The target is a cupin type-2 domain-containing protein from Eubacteriales bacteria. Its site is a mix of strands and loops, here engaged by both chains of an antibody Fv. None of these binders has been made or tested, and all structures and outcomes are computed.

Target sequence: MLNRAKEQKTDIIEHLRGGEGTVIRKTLLAPGDSFGKFKMCAVLTLEPGCTIGEHAHMPDAEFCWLLEGELVIADGGAEHTVYPGDAWICGGGDSHYTKNCSDKNAVFLAIVTE

Starting binder: VH: QVQLVQSGAEVKKPGASVKVSCKASGYTFTVNVVSWVRQAPGQGLEWMGVIFGGSTPTYAQKLQGRVTMTTDTSTSTAYMELRSLRSDDTAVYYCARQFRGGLEVWGQGTTVTVSS VL: DIQMTQSPSSLSASVGDRVTITCRASEDTERDLSWYQQKPGKAPKLLIYAASYLQTGVPSRFSGSGSGTDFTLTISSLQPEDFATYYCQQSYSRKTFGQGTKLEIK

Predicted complex (target, then binder):
Amino acid sequence: MLNRAKEQKTDIIEHLRGGEGTVIRKTLLAPGDSFGKFKMCAVLTLEPGCTIGEHAHMPDAEFCWLLEGELVIADGGAEHTVYPGDAWICGGGDSHYTKNCSDKNAVFLAIVTE
Amino acid sequence: QVQLVQSGAEVKKPGASVKVSCKASGYTFTVNVVSWVRQAPGQGLEWMGVIFGGSTPTYAQKLQGRVTMTTDTSTSTAYMELRSLRSDDTAVYYCARQFRGGLEVWGQGTTVTVSS
Amino acid sequence: DIQMTQSPSSLSASVGDRVTITCRASEDTERDLSWYQQKPGKAPKLLIYAASYLQTGVPSRFSGSGSGTDFTLTISSLQPEDFATYYCQQSYSRKTFGQGTKLEIK
């Protein structure tokens, strides 16, 4: 299955999980296109000052990989700044939030699976 | 073990401001996610906004421009300030620790009365 | 904002009854829904998070189900301490409470 960049659906989601501003989500694979393996497979963009609010991953897990910019994530009871090439995961009943505290767009791959 | 203790009751006139404090104990405050919720007499719960670890908060749309939420990590204290008070802002104001999307620990509430 | 409508607004029940309260969202909330119990003069208490997961310390007679727009809180065998007002709250886009359901002793 090939999904051309031109045909990838883009959603603008406001105040996702109680966050500030918008999340621009470009869906790389629709849920039906992953043979039921991915609940989400998308590239997410957070403009400066945008956030994704605190939420749980249960029973699923979310893998993330930063492509551009920088983000602050909550993990292990602390905040961490992540840079391009860094990867992180939230699952097992844990929760997280994500913030773009920089002056540049942050772009990351996100995959949610059970 | 986790507790949220709020500041005492306030009586205010229309047009004034109120700042309610919420002191946390029993956990690390630096990644704390705090929501504020109010309840007018005889009414349901109304979410006011949320702040993540001292970052830019997100507010309920109807309160945008009148509310400011902040944190002071050195004292493990969250603050909510509501400006340009009106009589319909009379309510009990709660802070609550958010975890897994739920408001799992609540402060005792702070009564704010706005009267002419 | 996503609007949350609870049904019924109030109900009367006896100890031992099975009670069901519903909550409907105006838009898809996935599973970002929580349930709260509030007694007069007290802060609310979290019962259920993420639609169906029981908060630590909450009795197993409470359960939650649903996803998307339709959610249900069930009390399998009502106890005297369960007479209270119950609220749902969506957390998918900002947060919005339902208007509440008052559960009274018959």
């Amino acid at each position: 299955m090939l999904n051309r960049a031109k045909e990838q659906k883009t959603d603008i989601i406001e105040h996702l999980r109680g966050g500030e501003g918008t999340v621009i989500r470009k869906t790389l694979l629709a849920p039906g296109d992953s043979f039921g393996k991915f609940k989400m497979c998308a590239v997410l963009t957070l403009e400066p000052g945008c956030t994704i609010g605190e939420h749980a991953h249960m029973p699923d897990a979310e893998f993330c990989w930063l492509l551009e910019g920088e983000l602050v994530i909550a993990d292990g009871g602390a905040e961490h700044t992540v840079y391009p090439g860094d990867a992180w995961i939230c699952g097992g009943g844990d929760s997280h939030y994500t913030k773009n505290c920089s002056d540049k767009n942050a772009v990351f791959l996100a995959i949610v699976t059970e | 073990q986790v507790q949220l203790v709020q500041s005492g009751a306030e009586v205010k006139k229309p047009g004034a401001s109120v700042k309610v404090s919420c002191k946390a104990s029993g956990y690390t405050f630096t990644v704390n996610v705090v929501s504020w919720v109010r309840q007018a007499p005889g009414q349901g719960l109304e979410w006011m906004g949320v702040i993540f670890g001292g970052s830019t908060p997100t507010y309920a749309q109807k309160l945008q421009g009148r509310v400011t939420m902040t944190t002071d990590t050195s004292t493990s204290t969250a603050y909510m300030e509501l400006r340009s008070l009106r009589s319909d802002d009379t309510a009990v104001y709660y802070c609550a620790r958010q975890f897994r999307g739920g408001l799992e620990v609540w402060g005792q509430g702070t009564t704010v009365t706005v009267s002419s | 904002d996503i609007q949350m409508t609870q049904s019924p607004s109030s109900l009367s029940a006896s100890v031992g009854d099975r009670v069901t309260i519903t909550c409907r969202a105006s838009e898809d909330t996935e599973r970002d829904l929580s349930w709260y119990q509030q007694k007069p003069g007290k802060a609310p208490k979290l019962l259920i998070y993420a639609a169906s997961y029981l908060q630590t310390g909450v009795p197993s007679r409470f359960s939650g189900s649903g996803s998307g727009t339709d959610f249900t809180l069930t009390i399998s065998s009502l106890q005297p301490e369960d007479f209270a007002t119950y609220y749902c709250q969506q957390s998918y886009s900002r947060k919005t409470f339902g208007q509440g359901t008052k559960l009274e002793i018959k």

Numbering runs sequentially along each chain, without an antibody numbering scheme. Binder residues are marked heavy or light. The site includes the target's H15–E20 loop, the G53–P59 stretch, and patches around G77 and Y97. Each variant is built on and compared with the reference, meaning the best design so far.

## Variant 1

Heavy V50S/P57Y/F99M with light S93D is predicted to be very harmful. The heavy positions only graze the target in the reference, while light S93 hydrogen-bonds to the backbone of target E14. The variant has no reliable pose, so the cause is unclear.

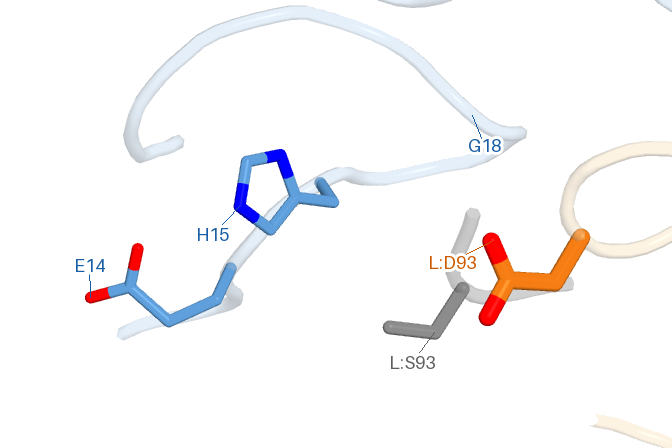
Light S93D near target E14, H15 and G18, with the old side chain gray, the new one orange and the target blue. Here and below, any dashes link polar atoms that lie close in one sampled model; the text counts only contacts that most of the models share.

## Variant 2

With heavy T58Y, predicted affinity decreases sharply. This CDR-H2 threonine lies against the target's G18–E20 segment, hydrogen-bonding to its backbone and the E20 side chain. The tyrosine version cannot be placed confidently, perhaps because the ring is too long for such a close approach.

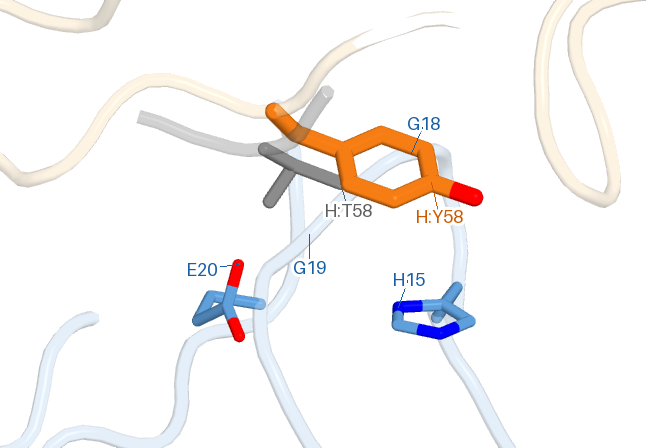
Heavy T58Y beside target H15, G18, G19 and E20.

## Variant 3

The modelled interaction gets much weaker with heavy G53M/S55T and light Y53V/Y92P, and no dependable pose emerges. In the reference, light Y92 rests on target L16 and R17 and forms a backbone hydrogen bond with R17. Proline lacks both the ring's reach and a backbone NH, making it one suspect among several.

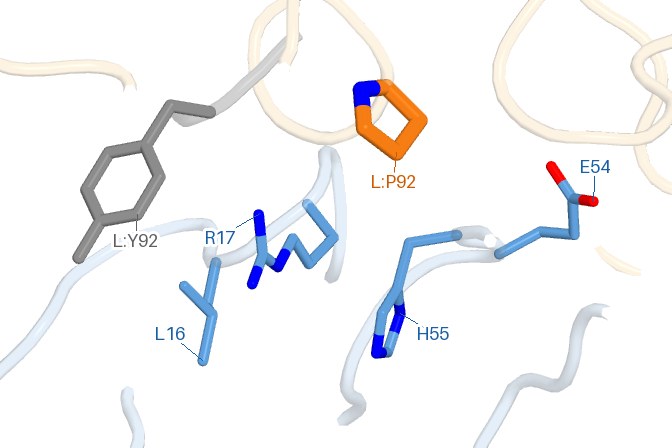
Light Y92P laid onto the earlier design's pose, with target L16, R17, E54 and H55.

## Variant 4

Heavy T28N/T30A/F52Y/F99G greatly decreases predicted affinity. Of these positions, only heavy F52 makes substantial contact, against target G19, G53 and Y97. Without a trustworthy pose, no single swap can be blamed.

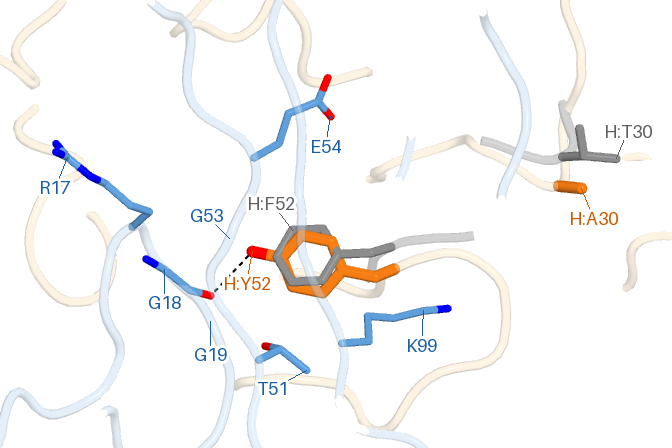
Heavy F52Y and T30A, with target residues including G19, G53 and E54.

## Variant 5

Heavy F52H is predicted to be helpful and becomes the reference. The histidine keeps the packing against target G53 and Y97, trades G19 for E54, and adds a hydrogen bond to the E54 backbone. A small polar ring seems to suit this spot because it can both pack and bond to exposed backbone.

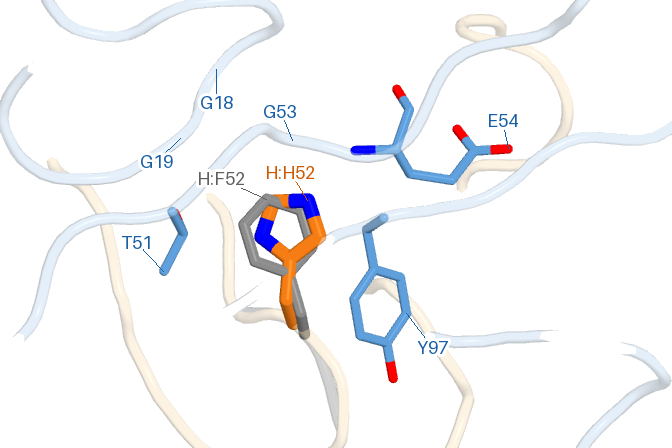
Heavy F52H among target G53, E54 and Y97.

## Variant 6

Predicted affinity increases with heavy V31T/F99N and light S93G, and all are carried forward. Heavy N99 hydrogen-bonds to target S95, which the phenylalanine only brushed. Heavy T31 stays on target G77 and A78 while exchanging E79 for Y97, and neighboring heavy T30 gains a bond to the G77 backbone.

Light G93 bonds backbone to backbone with target G18, replacing the serine's link to E14, though light R94 loses its bonds to target H15. The new polar contacts may outweigh the losses, but the swaps' contributions cannot be separated.

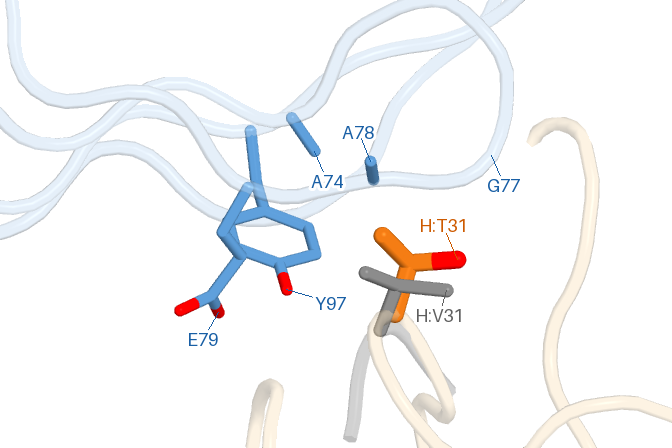
Heavy V31T by target G77, A78, E79 and Y97.

## Variant 7

Heavy T30S/T56S with light Y92F makes the modelled interaction far weaker. These conservative swaps alter heavy T30's bonding site at target G77, a marginal contact with E20, and the ring on L16 and R17. The pose is uncertain, and the old contacts do not explain so large a drop.

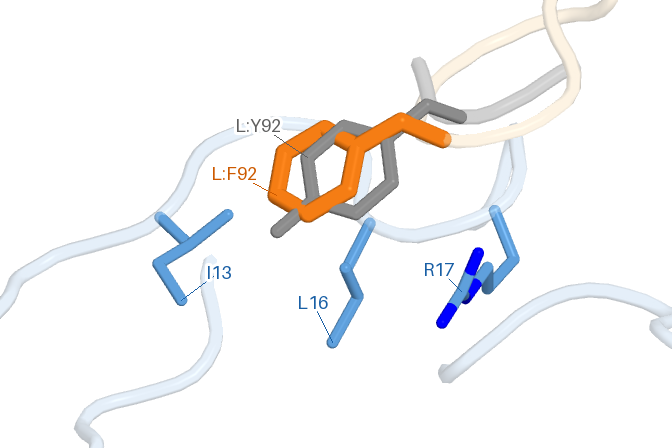
Light Y92F near target I13, L16 and R17.

## Variant 8

Heavy T30S/G54S/G102A with light S91A strengthens the modelled interaction, giving a new reference. Heavy S30 keeps the bond to the target's G77 backbone. Heavy 54 and 102 have no steady target contact before or after, and light 91 still only skims target R17 and G18.

Elsewhere, heavy T31 gains packing on target E79, while light D32 loses packing on R17 but keeps its salt bridge. The contacts explain little, so the benefit may come from loop shape.

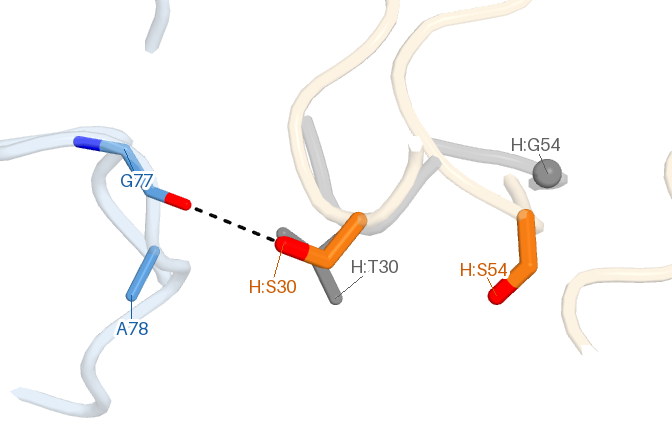
Heavy T30S and G54S, with target G77 and A78.

## Variant 9

Heavy G53S is predicted to be harmful. Like the glycine, the serine hardly reaches target E79 and Y97. Its neighbors fare worse: heavy T31 leaves target E79, heavy T56 leaves T51, and heavy H52 loses a backbone bond to K99. Glycine may permit a CDR-H2 shape that a side chain disturbs.

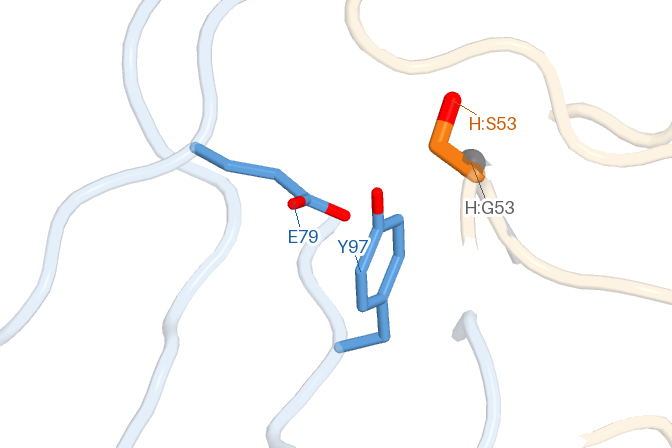
Heavy G53S near target E79 and Y97.

## Variant 10

Predicted affinity decreases steeply with heavy G101R and light Y49D/Y53K/Y92F. Light Y49 and Y53 both rest on target M58 in the reference, and charged replacements are probably poor partners for methionine. Arginine could also crowd heavy G101's backbone bond to target E54. Both ideas are tentative, as there is no convincing pose.

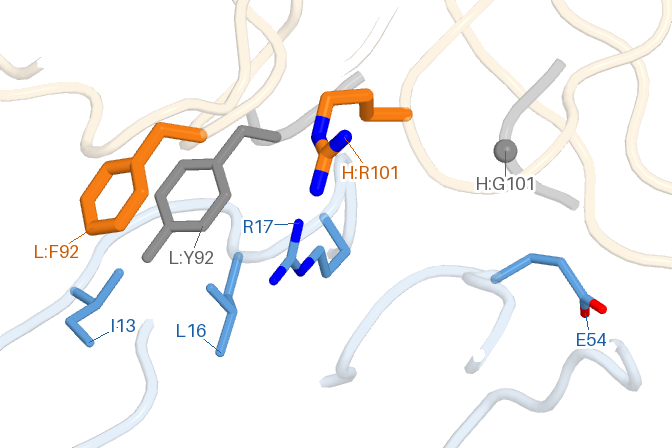
Light Y92F and heavy G101R, with target L16, R17 and E54.

## Variant 11

Heavy Q98L with light D32Q/G93S is predicted to be strongly harmful. Heavy Q98 hydrogen-bonds to both the backbone and side chain of target E54, whereas leucine merely packs there. Light Q32 similarly replaces a salt bridge to target R17 with packing.

Light S93 retains the bond to target G18, and light R94 regains one to H15. The likeliest problem is that two charged target residues lose polar partners.

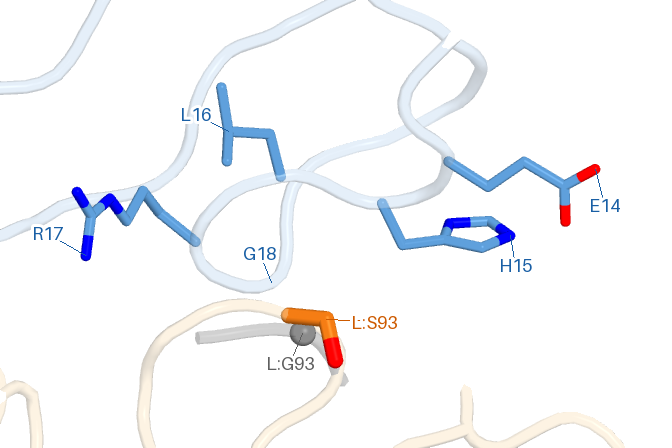
Light G93S along the target's E14–G18 segment.

## Variant 12

The modelled interaction weakens greatly with heavy G53P/R100N and light Y49D/Y92F, leaving no credible pose. Heavy R100 normally packs on target A56 and bonds to the G93 backbone, a reach asparagine probably lacks. Proline in CDR-H2 and a charge beside target M58 could also contribute.

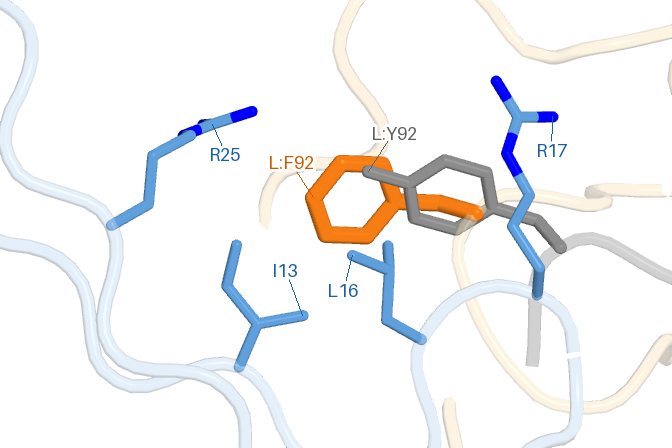
Light Y92F with target I13, L16, R17 and R25.

## Variant 13

Heavy T31S/R100K with light A50I/Y92P brings a large decrease in predicted affinity. In the reference, heavy T31 packs across target A74, G77, A78 and E79 and bonds to the G77 backbone. Serine offers less packing surface, but the other swaps also alter contacts, at target A56, M58 and R17. The pose is too uncertain to distinguish them.

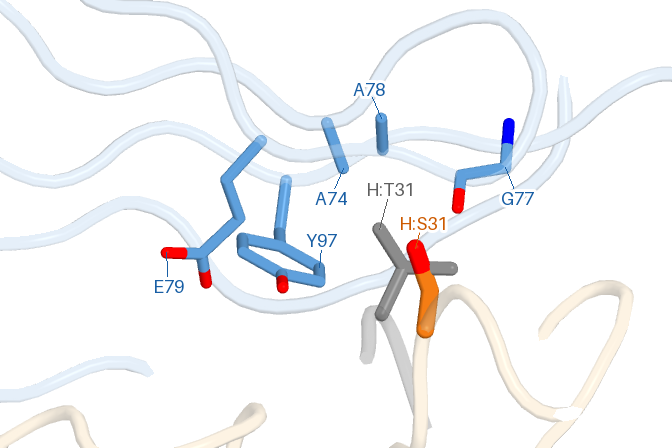
Heavy T31S laid onto the earlier design's pose, with target A74, G77, A78, E79 and Y97.

## Variant 14

Light Y92F alone is predicted to be harmless, with about the same result as the reference, which stays. Phenylalanine preserves the packing on target L16 and R17 and the backbone bond to R17. The hydroxyl appears dispensable, suggesting that the earlier losses involving this swap came from its companions or their combination.

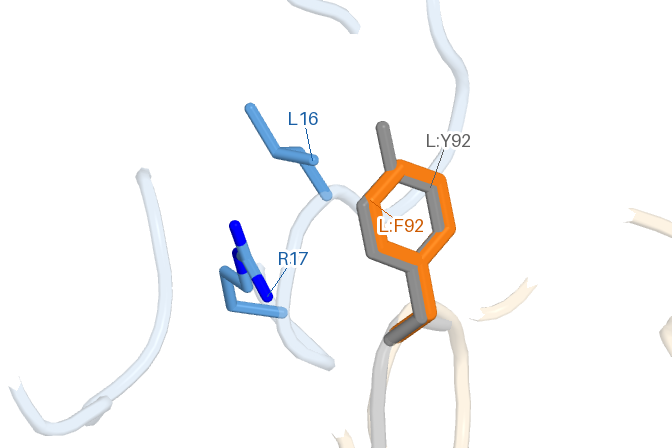
Light Y92F against target L16 and R17.

## Variant 15

With heavy H52W/T56S/P57T, the modelled interaction gets weaker. Tryptophan packs on target G19, T51 and Y97 but loses the histidine's bonds to E54 and K99. Heavy S56 gives up packing on target E20 and T51 and takes over from heavy S55 in bonding to K99, while heavy 57 remains peripheral. The larger ring may displace the loop, though it is not tested alone.

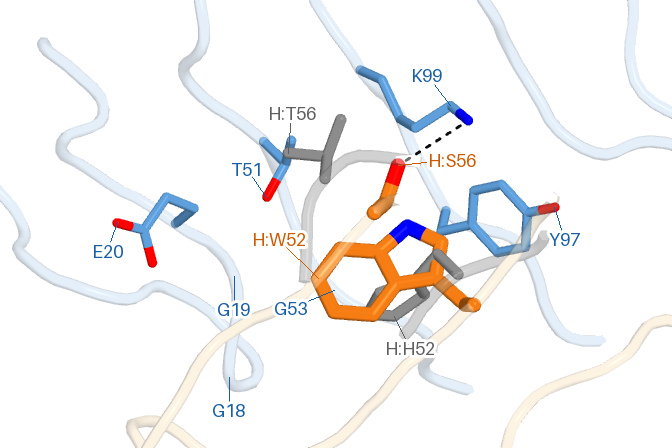
Heavy H52W and T56S, with target G19, E20, T51, Y97 and K99.

## Variant 16

Predicted affinity decreases for heavy T31V/H52Y with light T29V. Heavy Y52 keeps the histidine's packing but bonds to the backbone of target G18 instead of E54 and K99. Heavy V31 covers less of the target, and both it and heavy S30 lose their bonds to G77. Light 29 makes no steady contact either way, so the lost heavy-chain bonds are the likelier cause.

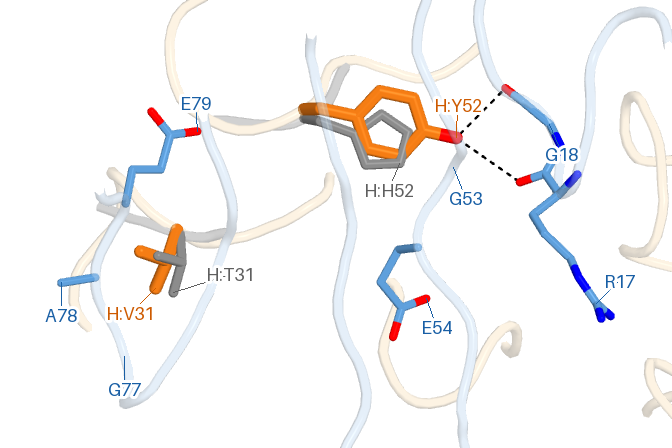
Heavy H52Y and T31V, with target G18, G53, E54, G77 and A78.

## Variant 17

Heavy S30N/T58Y with light Y92D/R94Q is predicted to be very harmful. Heavy Y58 lies on target H15 and G18, abandoning the threonine's bonds to G19 and E20, and heavy N30 loses the G77 bond. Light D92 bonds to the target's R17 backbone without the ring's packing, and light Q94 leaves H15. The damage may be shared, although heavy T58Y is already costly alone.

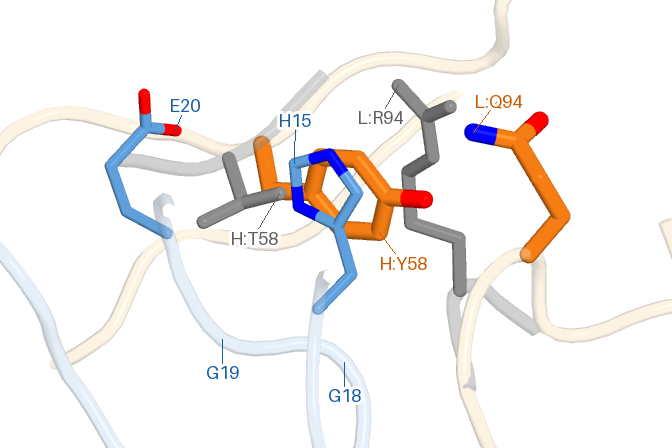
Heavy T58Y and light R94Q beside target H15, G18, G19 and E20.

## Variant 18

Heavy T58I makes the modelled interaction much weaker. Isoleucine still packs on target G19 and E20 but cannot supply the threonine's hydrogen bonds. Heavy S30's bond to target G77 and heavy H52's to K99 also disappear. Together with the tyrosine result, this suggests that the position needs a hydroxyl on a short side chain.

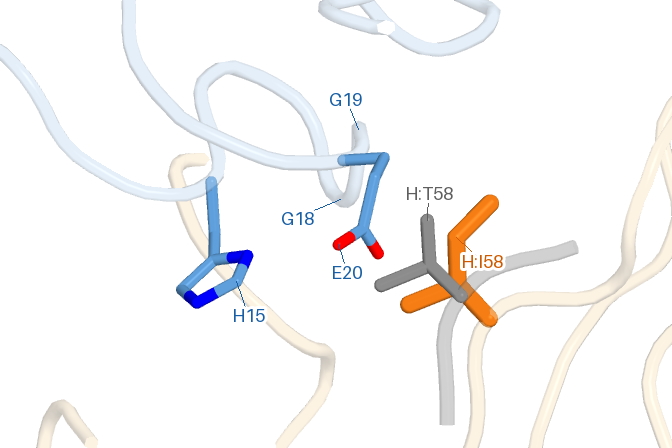
Heavy T58I near target G18, G19 and E20.

## What this target wants

The best design is variant 8, carrying heavy T30S/V31T/F52H/G54S/F99N/G102A and light S91A/S93G. It has a confidently modelled interface and is predicted to bind far better than the start.

Final binder: VH: QVQLVQSGAEVKKPGASVKVSCKASGYTFSTNVVSWVRQAPGQGLEWMGVIHGSSTPTYAQKLQGRVTMTTDTSTSTAYMELRSLRSDDTAVYYCARQNRGALEVWGQGTTVTVSS VL: DIQMTQSPSSLSASVGDRVTITCRASEDTERDLSWYQQKPGKAPKLLIYAASYLQTGVPSRFSGSGSGTDFTLTISSLQPEDFATYYCQQAYGRKTFGQGTKLEIK

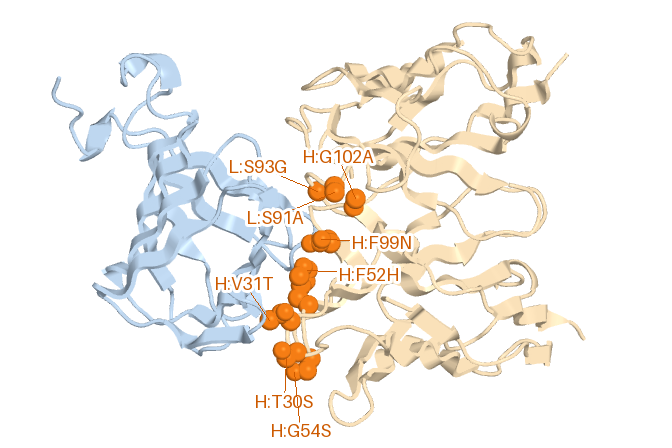
The final complex, with the target pale blue, the binder pale orange and side chains that differ from the start as orange spheres.

The predictions favor compact polar residues against the target's exposed backbone. The clearest cases, each supported by single swaps, are heavy T58 at target G19 and E20 and heavy H52 between E54 and Y97. Heavy 53 does best as glycine.

Support from combined swaps is less direct. It favors small hydroxyl side chains at heavy 30 and 31 by target G77, heavy N99 at S95, and heavy Q98 with the backbone of heavy R100 and G101 around E54. On the light chain, E30 and D32 supply negative charge for target R17, an aromatic ring at 92 covers L16 and R17, and Y49, A50 and Y53 provide uncharged packing for M58.

The predictions argue against bulky or purely hydrophobic residues at heavy 58, larger rings at heavy 52, charges beside target M58, and trading the polar partners of target E54 and R17 for packing alone.